# A minibinder against an acyl-CoA dehydrogenase domain

The starting design was a 92-residue minibinder with three helices and two strands, set against a bacterial acyl-CoA dehydrogenase/oxidase N-terminal domain-containing protein.

Target sequence: MSNLDILLFDDQLSEEELIIKSSAKDYCQSELMPRILEANRKEVFDKSVYKEMGKLGFLGAPIKGYGCAGTNYVSYGLIAREIERVDSSYRSAFSVQTSLAMHAIYKFGSEEQKDFYLPQMAEGSLIGCFGLTESDAGSDPASMKTNAIEKTMVIF

Starting binder sequence: DDEEEEAEALAGGLLILIVYIVPDEDDDDEFELEPLIYAVPPTEEVREVARRMKEVFKEVDDDDISPEEAVERLEELFEELLEVIDEEEEHS

Co-folded model of the target and the binder:
């Protein structure tokens, strides 16, 4: 492999994708990079980062409508990569919110749920977590819901 | 009746999404949110992807991988899960 292929990849980005990449890079280097030492010494997950990313249109970026930016997935990957350059914990928070929690609501939610949750999650006013479990076949339905809530492993 | 409908959907298979409202102020969080629960049909392909996702959750719970690595893997697996679900709906 040659580094020439990597350089040509940037030359193949659309104008919109380059603008998004530059915006993400500027934010990450000017706002997130200076925070990293302090964040690593304290409890992580400064909630102000969510609102900052929301104002820039990063949260829920590939979702169409609901206050989301509606980018393509190349643009989503560019944002994620610039955040990762600073710290994986910031990229993790961005990813859980966007590609797990918001995407699940977008895919599975009723119109009422999407109208209520997605705009607020795109702004960073609601922060989501993601969990998965399975129920046993034949279990009592009410008991299954309660057990699922109690036994769900979640990631923030 | 809504509780019975949710319980009947859960009987066939389960994908749990939990959403919490987190206030942006500095004060305490007095909210309690009901979690959003979505049922996914238990086909062989769905179960296989779900098993792999559960392995990731177990590995991070056991401290075998970092939370950041777990999120990266879950992103890929969740996308795969959604693709499997979409393909099944096209053939229903």
């Amino acid at each position: 492999m040659s580094n020439l292929d990597i350089l040509l990849f940037d030359d193949q980005l659309s104008e919109e994708e380059l603008i998004i990449k530059s915006s993400a890079k500027d934010y990450c280097q000017s706002e997130l990079m200076p925070r990293i030492l302090e964040a690593n010494r304290k409890e992580v997950f400064d909630k102000s980062v969510y609102k900052e990313m929301g104002k820039l249109g990063f949260l829920g970026a590939p979702i169409k409508g609901y206050g989301c930016a509606g980018t393509n997935y190349v643009s989503y990957g560019l944002i994620a990569r610039e955040i990762e350059r600073v710290d994986s914990s910031y990229r993790s928070a961005f990813s859980v919110q966007t590609s797990l929690a918001m995407h699940a609501i977008y895919k599975f939610g009723s119109e009422e749920q999407k109208d209520f949750y997605l705009p607020q999650m795109a702004e960073g006013s609601l922060i989501g977590c993601f969990g998965l479990t399975e129920s046993d076949a034949g279990s009592d339905p009410a008991s299954m819901k309660t057990n699922a809530i109690e036994k769900t492993m979640v990631i923030f | 009746d809504d509780e019975e409908e949710e319980a009947e959907a859960l009987a066939g298979g389960l994908l749990i999404l939990i959403v919490y409202i987190v206030p942006d102020e500095d004060d305490d969080d007095e909210f309690e949110l009901e979690p959003l629960i979505y049922a996914v049909p238990p086909t062989e392909e769905v179960r296989e992807v779900a098993r792999r996702m559960k392995e990731v959750f177990k590995e991070v719970d056991d401290d075998d991988i970092s939370p950041e690595e777990a999120v990266e893997r879950l992103e890929e697996l969740f996308e795969e899960l959604l693709e499997v679900i979409d393909e099944e709906e096209e053939h229903s």

The binder's first strand paired with the target strand containing Cys129 and Gly131. Its second strand touched target Ile105, Tyr117 and Ile149, and its third helix lay along the target surface from Ser88 to Phe108.

All structures and binding effects described here are computational predictions, not measurements. Each candidate was made from, and compared with, the best design so far, called the incumbent.

## The strands and their flanks

The first candidate was Leu15Met/Val22Glu. Leu15 had rested on target Phe108, and Val22 on target Lys47 and Ile127. The ranking hardly moved, so the starting design stayed. Met15 reached target Met144 and made a backbone hydrogen bond with Thr133, while Glu22 only grazed target Ser125. Gains and losses may have cancelled.

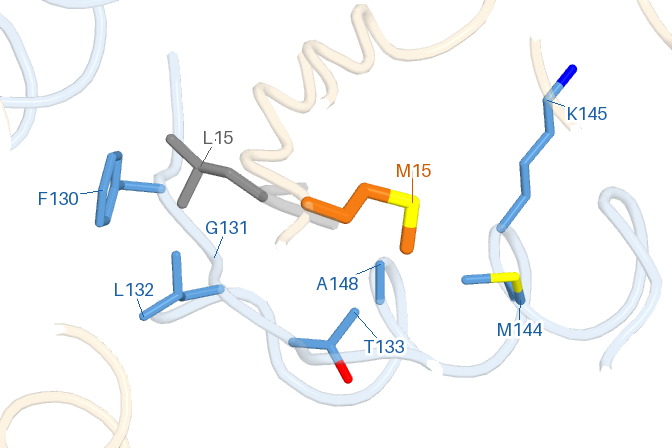
Leu15Met near target Thr133 and Met144, with the old side chain gray, the new one orange and target residues blue. Each close-up shows one of several predicted models, with close polar atoms joined by dashes; only those that persist from model to model count as bonds in the text.

Ile37Trp enlarged a second-strand residue that touched target Lys145 and Ile149. Predicted binding was essentially unchanged, and the substitution was dropped. Tryptophan kept only the Lys145 contact, suggesting that the extra bulk found nothing useful to fill.

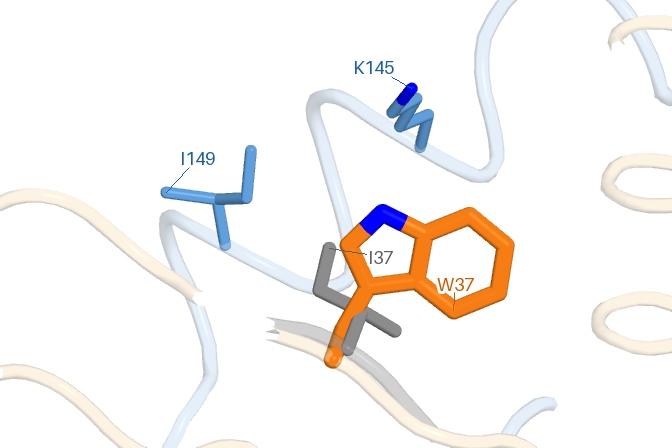
Ile37Trp beside target Lys145 and Ile149.

In the first helix, Ala11Gly removed a methyl group that lay against target Met144. This candidate ranked level with the incumbent and was not kept. Gly11 had no stable contact, though binder Leu14 and Ile16 gained backbone bonds to target Ser135 and Thr133, perhaps compensating.

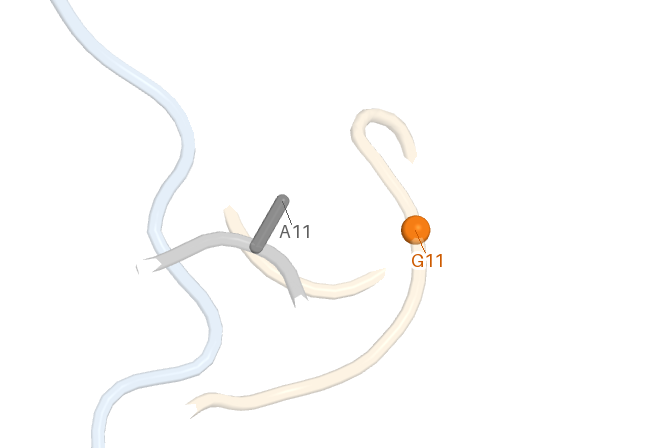
Ala11Gly, with the old binder laid onto the new pose and no target residue near enough to draw.

## The hydrophobic face around target Ile105 and Phe108

Leu82Tyr altered a third-helix residue lying against target His103, Lys107 and Phe108. The result was a predicted loss. Tyrosine retained those neighbors and hydrogen-bonded to the target's Ala104 backbone, but the binder shifted, and its Met53 and Phe57 lost contact with target Phe130 and Gly131, respectively. The larger ring probably could not fit without disturbing packing elsewhere.

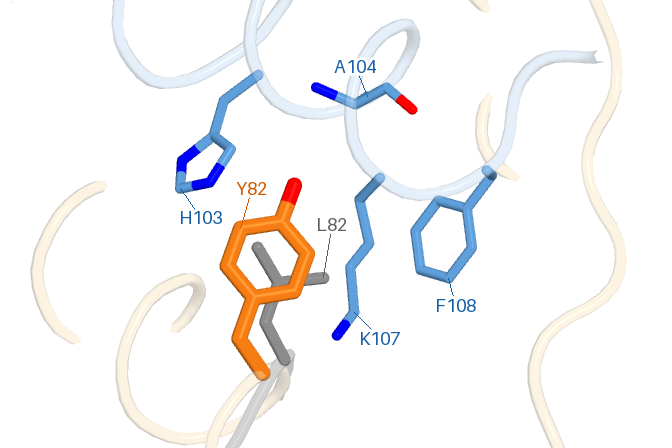
Leu82Tyr among target His103, Ala104, Lys107 and Phe108.

Next came Tyr20Phe/Lys54Arg. Tyr20 had touched target Phe156, and Lys54 had formed a salt bridge with target Glu134. The pair ranked higher and became the incumbent. Arg54 preserved the bridge, while Phe20 settled among target Ile105, Tyr117, Met121 and Leu126, a greasy pocket that plausibly suits a ring without a hydroxyl. Neither substitution was tested alone, so the credit cannot be divided.

The first strand also appeared to have slid by one residue. Binder Leu17 now made the backbone bond to target Gly131, and binder Ile16 and Ile18 faced the hydrophobic surface.

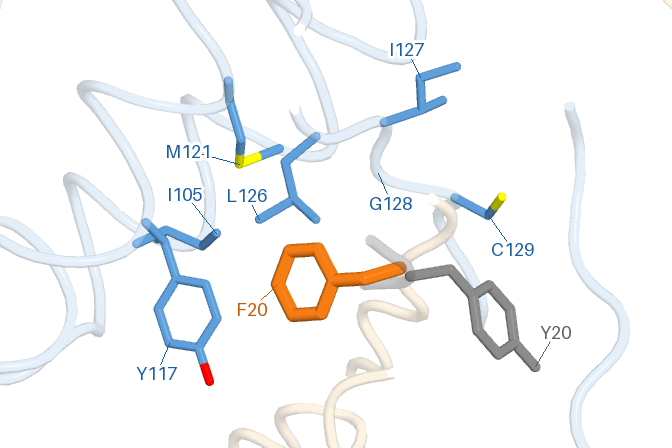
Tyr20Phe with target Ile105, Tyr117, Met121 and Leu126.

Ile18Asp put a charge where isoleucine had nestled against target Ala101, Ile105 and Phe130. It ranked lower. Aspartate only brushed target Cys129 and Phe130, the pose moved, and binder Leu10 and Gly13 lost their hydrogen bonds to target Ser135. Burying a carboxylate among nonpolar groups is costly, which likely explains the retreat.

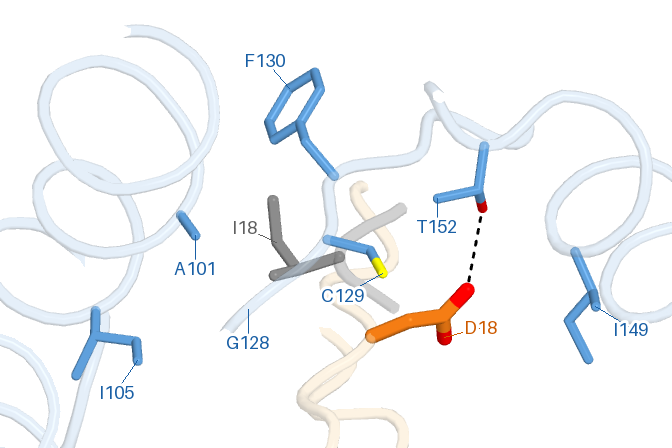
Ile18Asp near target Ala101, Ile105, Cys129 and Phe130.

Leu17Ile/Tyr38Asp changed both strands. Besides its backbone bond, Leu17 had contacted target Ile149 and Thr152. Tyr38 had covered target Ile105, Phe108 and Gly109 and hydrogen-bonded to Gln113. Predicted binding fell. Ile17 lost the Gly131 bond and turned up against target Phe108, which Asp38 scarcely reached. Disturbed strand pairing, the missing aromatic ring or both could be responsible.

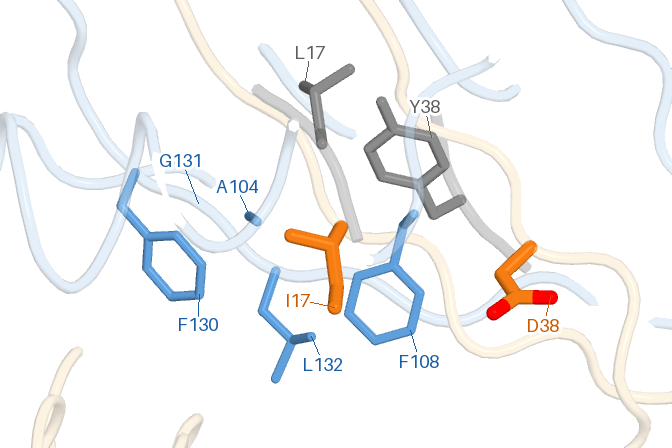
Leu17Ile/Tyr38Asp near target Phe108, Phe130 and Gly131, with the old binder laid onto the new pose.

Glu68Pro/Phe78Asp fell within the third helix. Glu68 had touched target Ser88 and Ser89 and shared a backbone hydrogen bond with Arg91. Phe78 had sat among target Leu100, His103, Ala104, Phe108 and Phe130. The predicted loss was large, and no reliable binding pose emerged. Proline can disrupt a helix and aspartate poorly replaces a buried ring, so either may have done the damage.

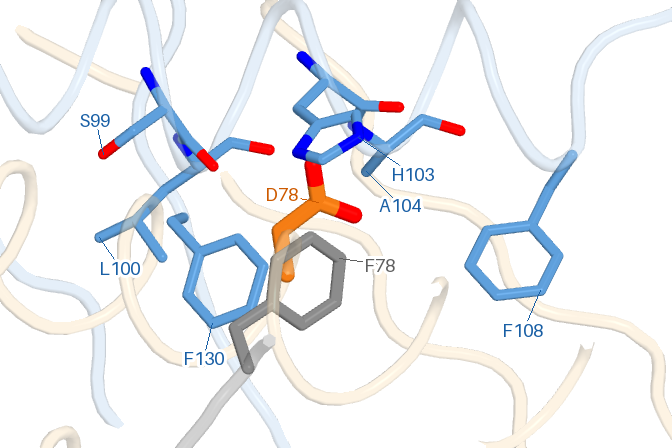
Phe78Asp near target Leu100, Ala104, Phe108 and Phe130, with the variant laid onto the earlier design's pose.

## The loops and helices

Asp24Glu/Val40Ile lengthened two loop side chains. Asp24 had formed a salt bridge with target Lys51, and Val40 had leaned on target Phe108. There was no clear predicted change, and the incumbent stayed. Ile40 kept its contact while Glu24 lost the bridge, hinting that this charge pair contributed little.

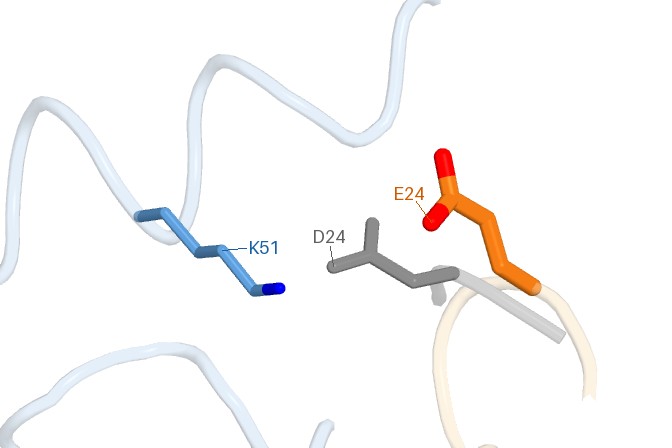
Asp24Glu beside target Lys51.

In Glu34Tyr/Phe57Ser, the outgoing glutamate had paired with target Lys145, and the phenylalanine had spanned target Gly131, Leu132 and Met153 through Ile155. This candidate ranked below the incumbent. Tyr34 found no lasting partner, and Ser57 barely reached target Val154. Losing a broad hydrophobic contact seems the likelier cause, although the two substitutions were not separated.

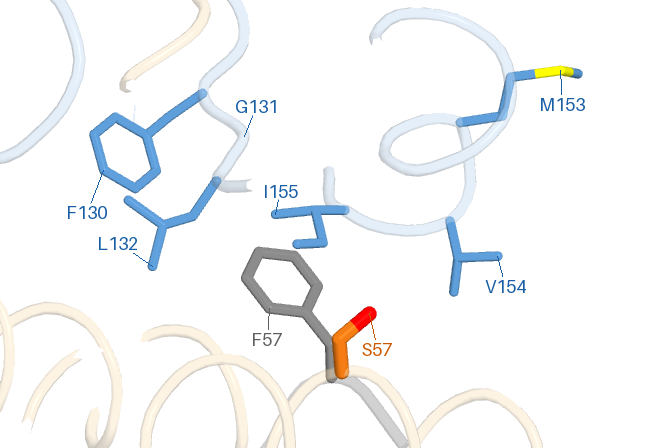
Phe57Ser near target Leu132, Met153, Val154 and Ile155.

Ala7Gln/Ile37Met replaced an alanine that skimmed target Gly138 and an isoleucine that lay on target Lys145. The ranking held steady, and neither was adopted. Both new side chains lacked stable target contacts. As with tryptophan, position 37 seemed undemanding.

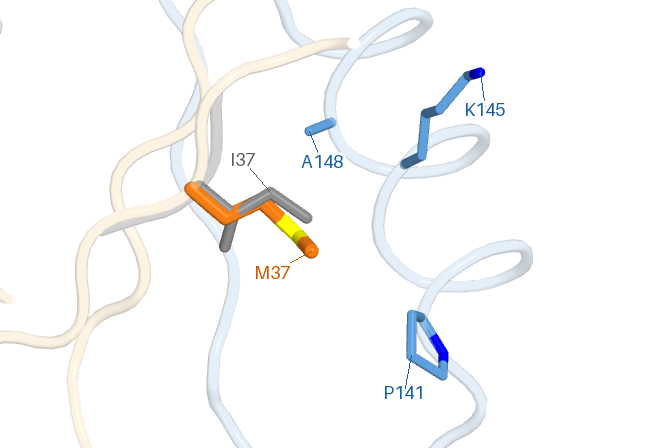
Ile37Met near target Pro141, Lys145 and Ala148.

Glu75Asn shortened a third-helix side chain that hydrogen-bonded to target Tyr76, Ser95 and Ser99. It came out about even and was set aside. Asparagine lost those bonds and only lightly touched target Ser95, Ser99 and Leu100. The contacts do not explain why this cost so little.

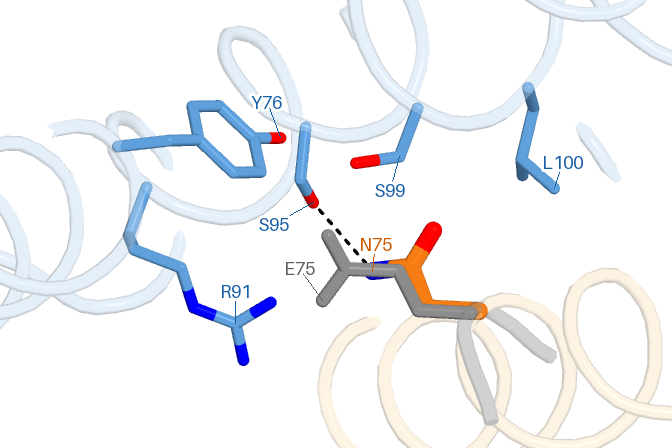
Glu75Asn near target Tyr76, Ser95, Ser99 and Leu100.

Asp24Gln removed the charge facing target Lys51. Predicted binding stayed much the same, as did the incumbent. Gln24 hydrogen-bonded to the backbones of target Lys47 and Ser125 and touched Ile127, while binder Leu10 lost its bond to target Ser135. Again, the salt bridge looked dispensable.

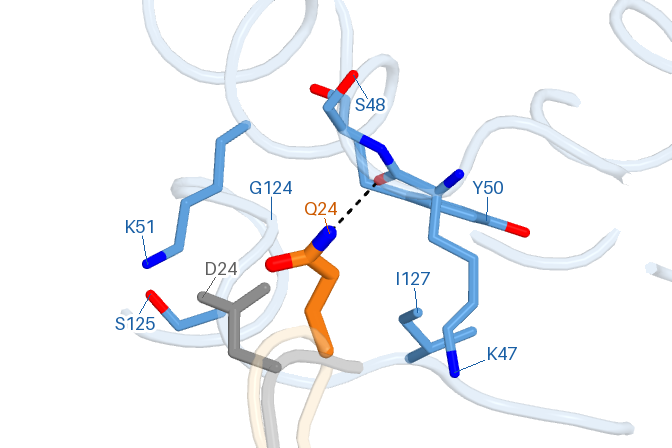
Asp24Gln near target Lys47, Lys51, Ser125 and Ile127, with the old binder laid onto the new pose.

## The middle of the paired strand

Leu17Ser put a small polar residue where leucine had contacted target Gly131, Ile149 and Thr152. It brought a predicted gain and became the incumbent. Ser17 kept the backbone pairing with Gly131 and added hydrogen bonds to target Thr152 and the backbones of Gly131 and Ala148. A short hydroxyl side chain apparently satisfied polar groups that leucine could only cover.

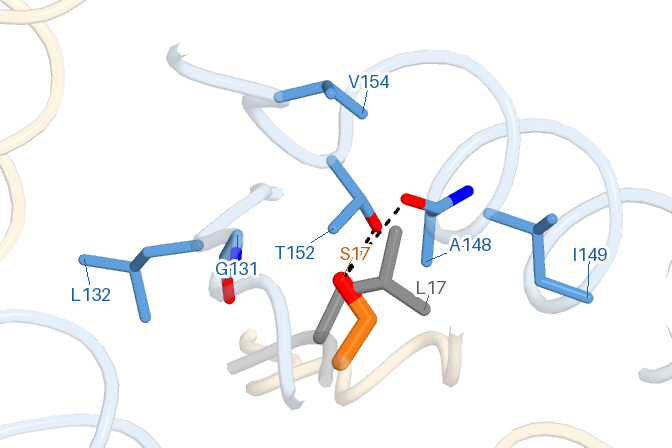
Leu17Ser among target Gly131, Ala148, Ile149 and Thr152.

Ile16Gln/Glu30Pro replaced an isoleucine resting on target Phe108 and Phe130, along with a loop glutamate that had no stable target contact. The candidate ranked far lower. Gln16 left both rings and made a backbone bond with target Thr133, while binder Gly13 lost its pairing with target Ser135. Losing a hydrophobic anchor may have displaced the strand. Pro30 stayed clear of the target, but could have altered the binder's own loop.

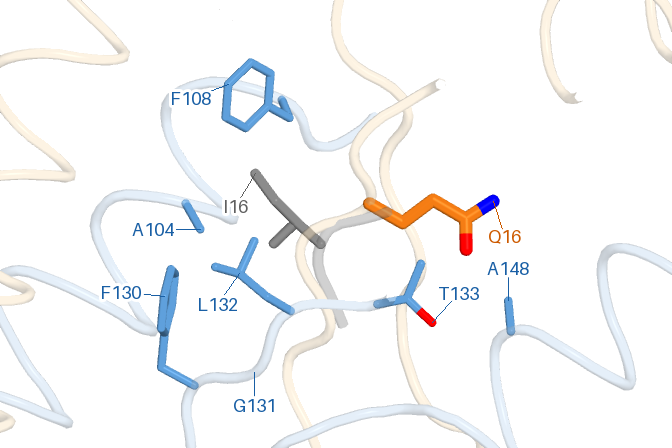
Ile16Gln near target Phe108, Phe130 and Thr133.

## The whole interface

The best design overall carried Leu17Ser/Tyr20Phe/Lys54Arg. It ranked higher than the start, and its interface was predicted with confidence.

Final binder sequence: DDEEEEAEALAGGLLISIVFIVPDEDDDDEFELEPLIYAVPPTEEVREVARRMREVFKEVDDDDISPEEAVERLEELFEELLEVIDEEEEHS

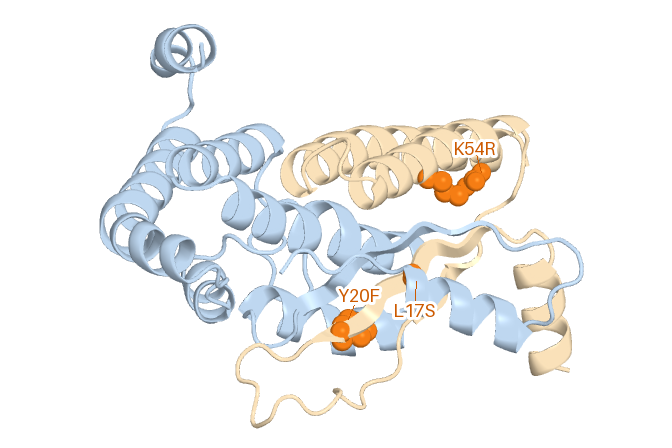
The final complex, with the target pale blue, the binder pale orange and side chains that differ from the start as orange spheres.

The predictions favored a binder strand paired along target Ile127 to Ser135, with different chemistry on its two faces. On one, binder Ile16, Ile18 and Phe20 supplied hydrophobic bulk to the surface around target Ile105, Phe108, Tyr117 and Phe130. On the other, position 17 did best with a small hydrogen-bonding side chain near target Ala148 and Thr152.

Around that strand, the models favored keeping aromatic rings at binder positions 38, 57 and 78, although each was changed only alongside another residue. Leucine was preferred to tyrosine at 82, and the best design kept a positive charge at 54 facing target Glu134. Binder positions 7, 11, 24, 37, 40 and 75 tolerated the substitutions tried.

The predictions argued against charged or polar replacements on the hydrophobic face, extra bulk at position 82 and, less certainly, proline at 30 or 68. Added hydrogen bonds were not favored when they came at the expense of the surrounding packing.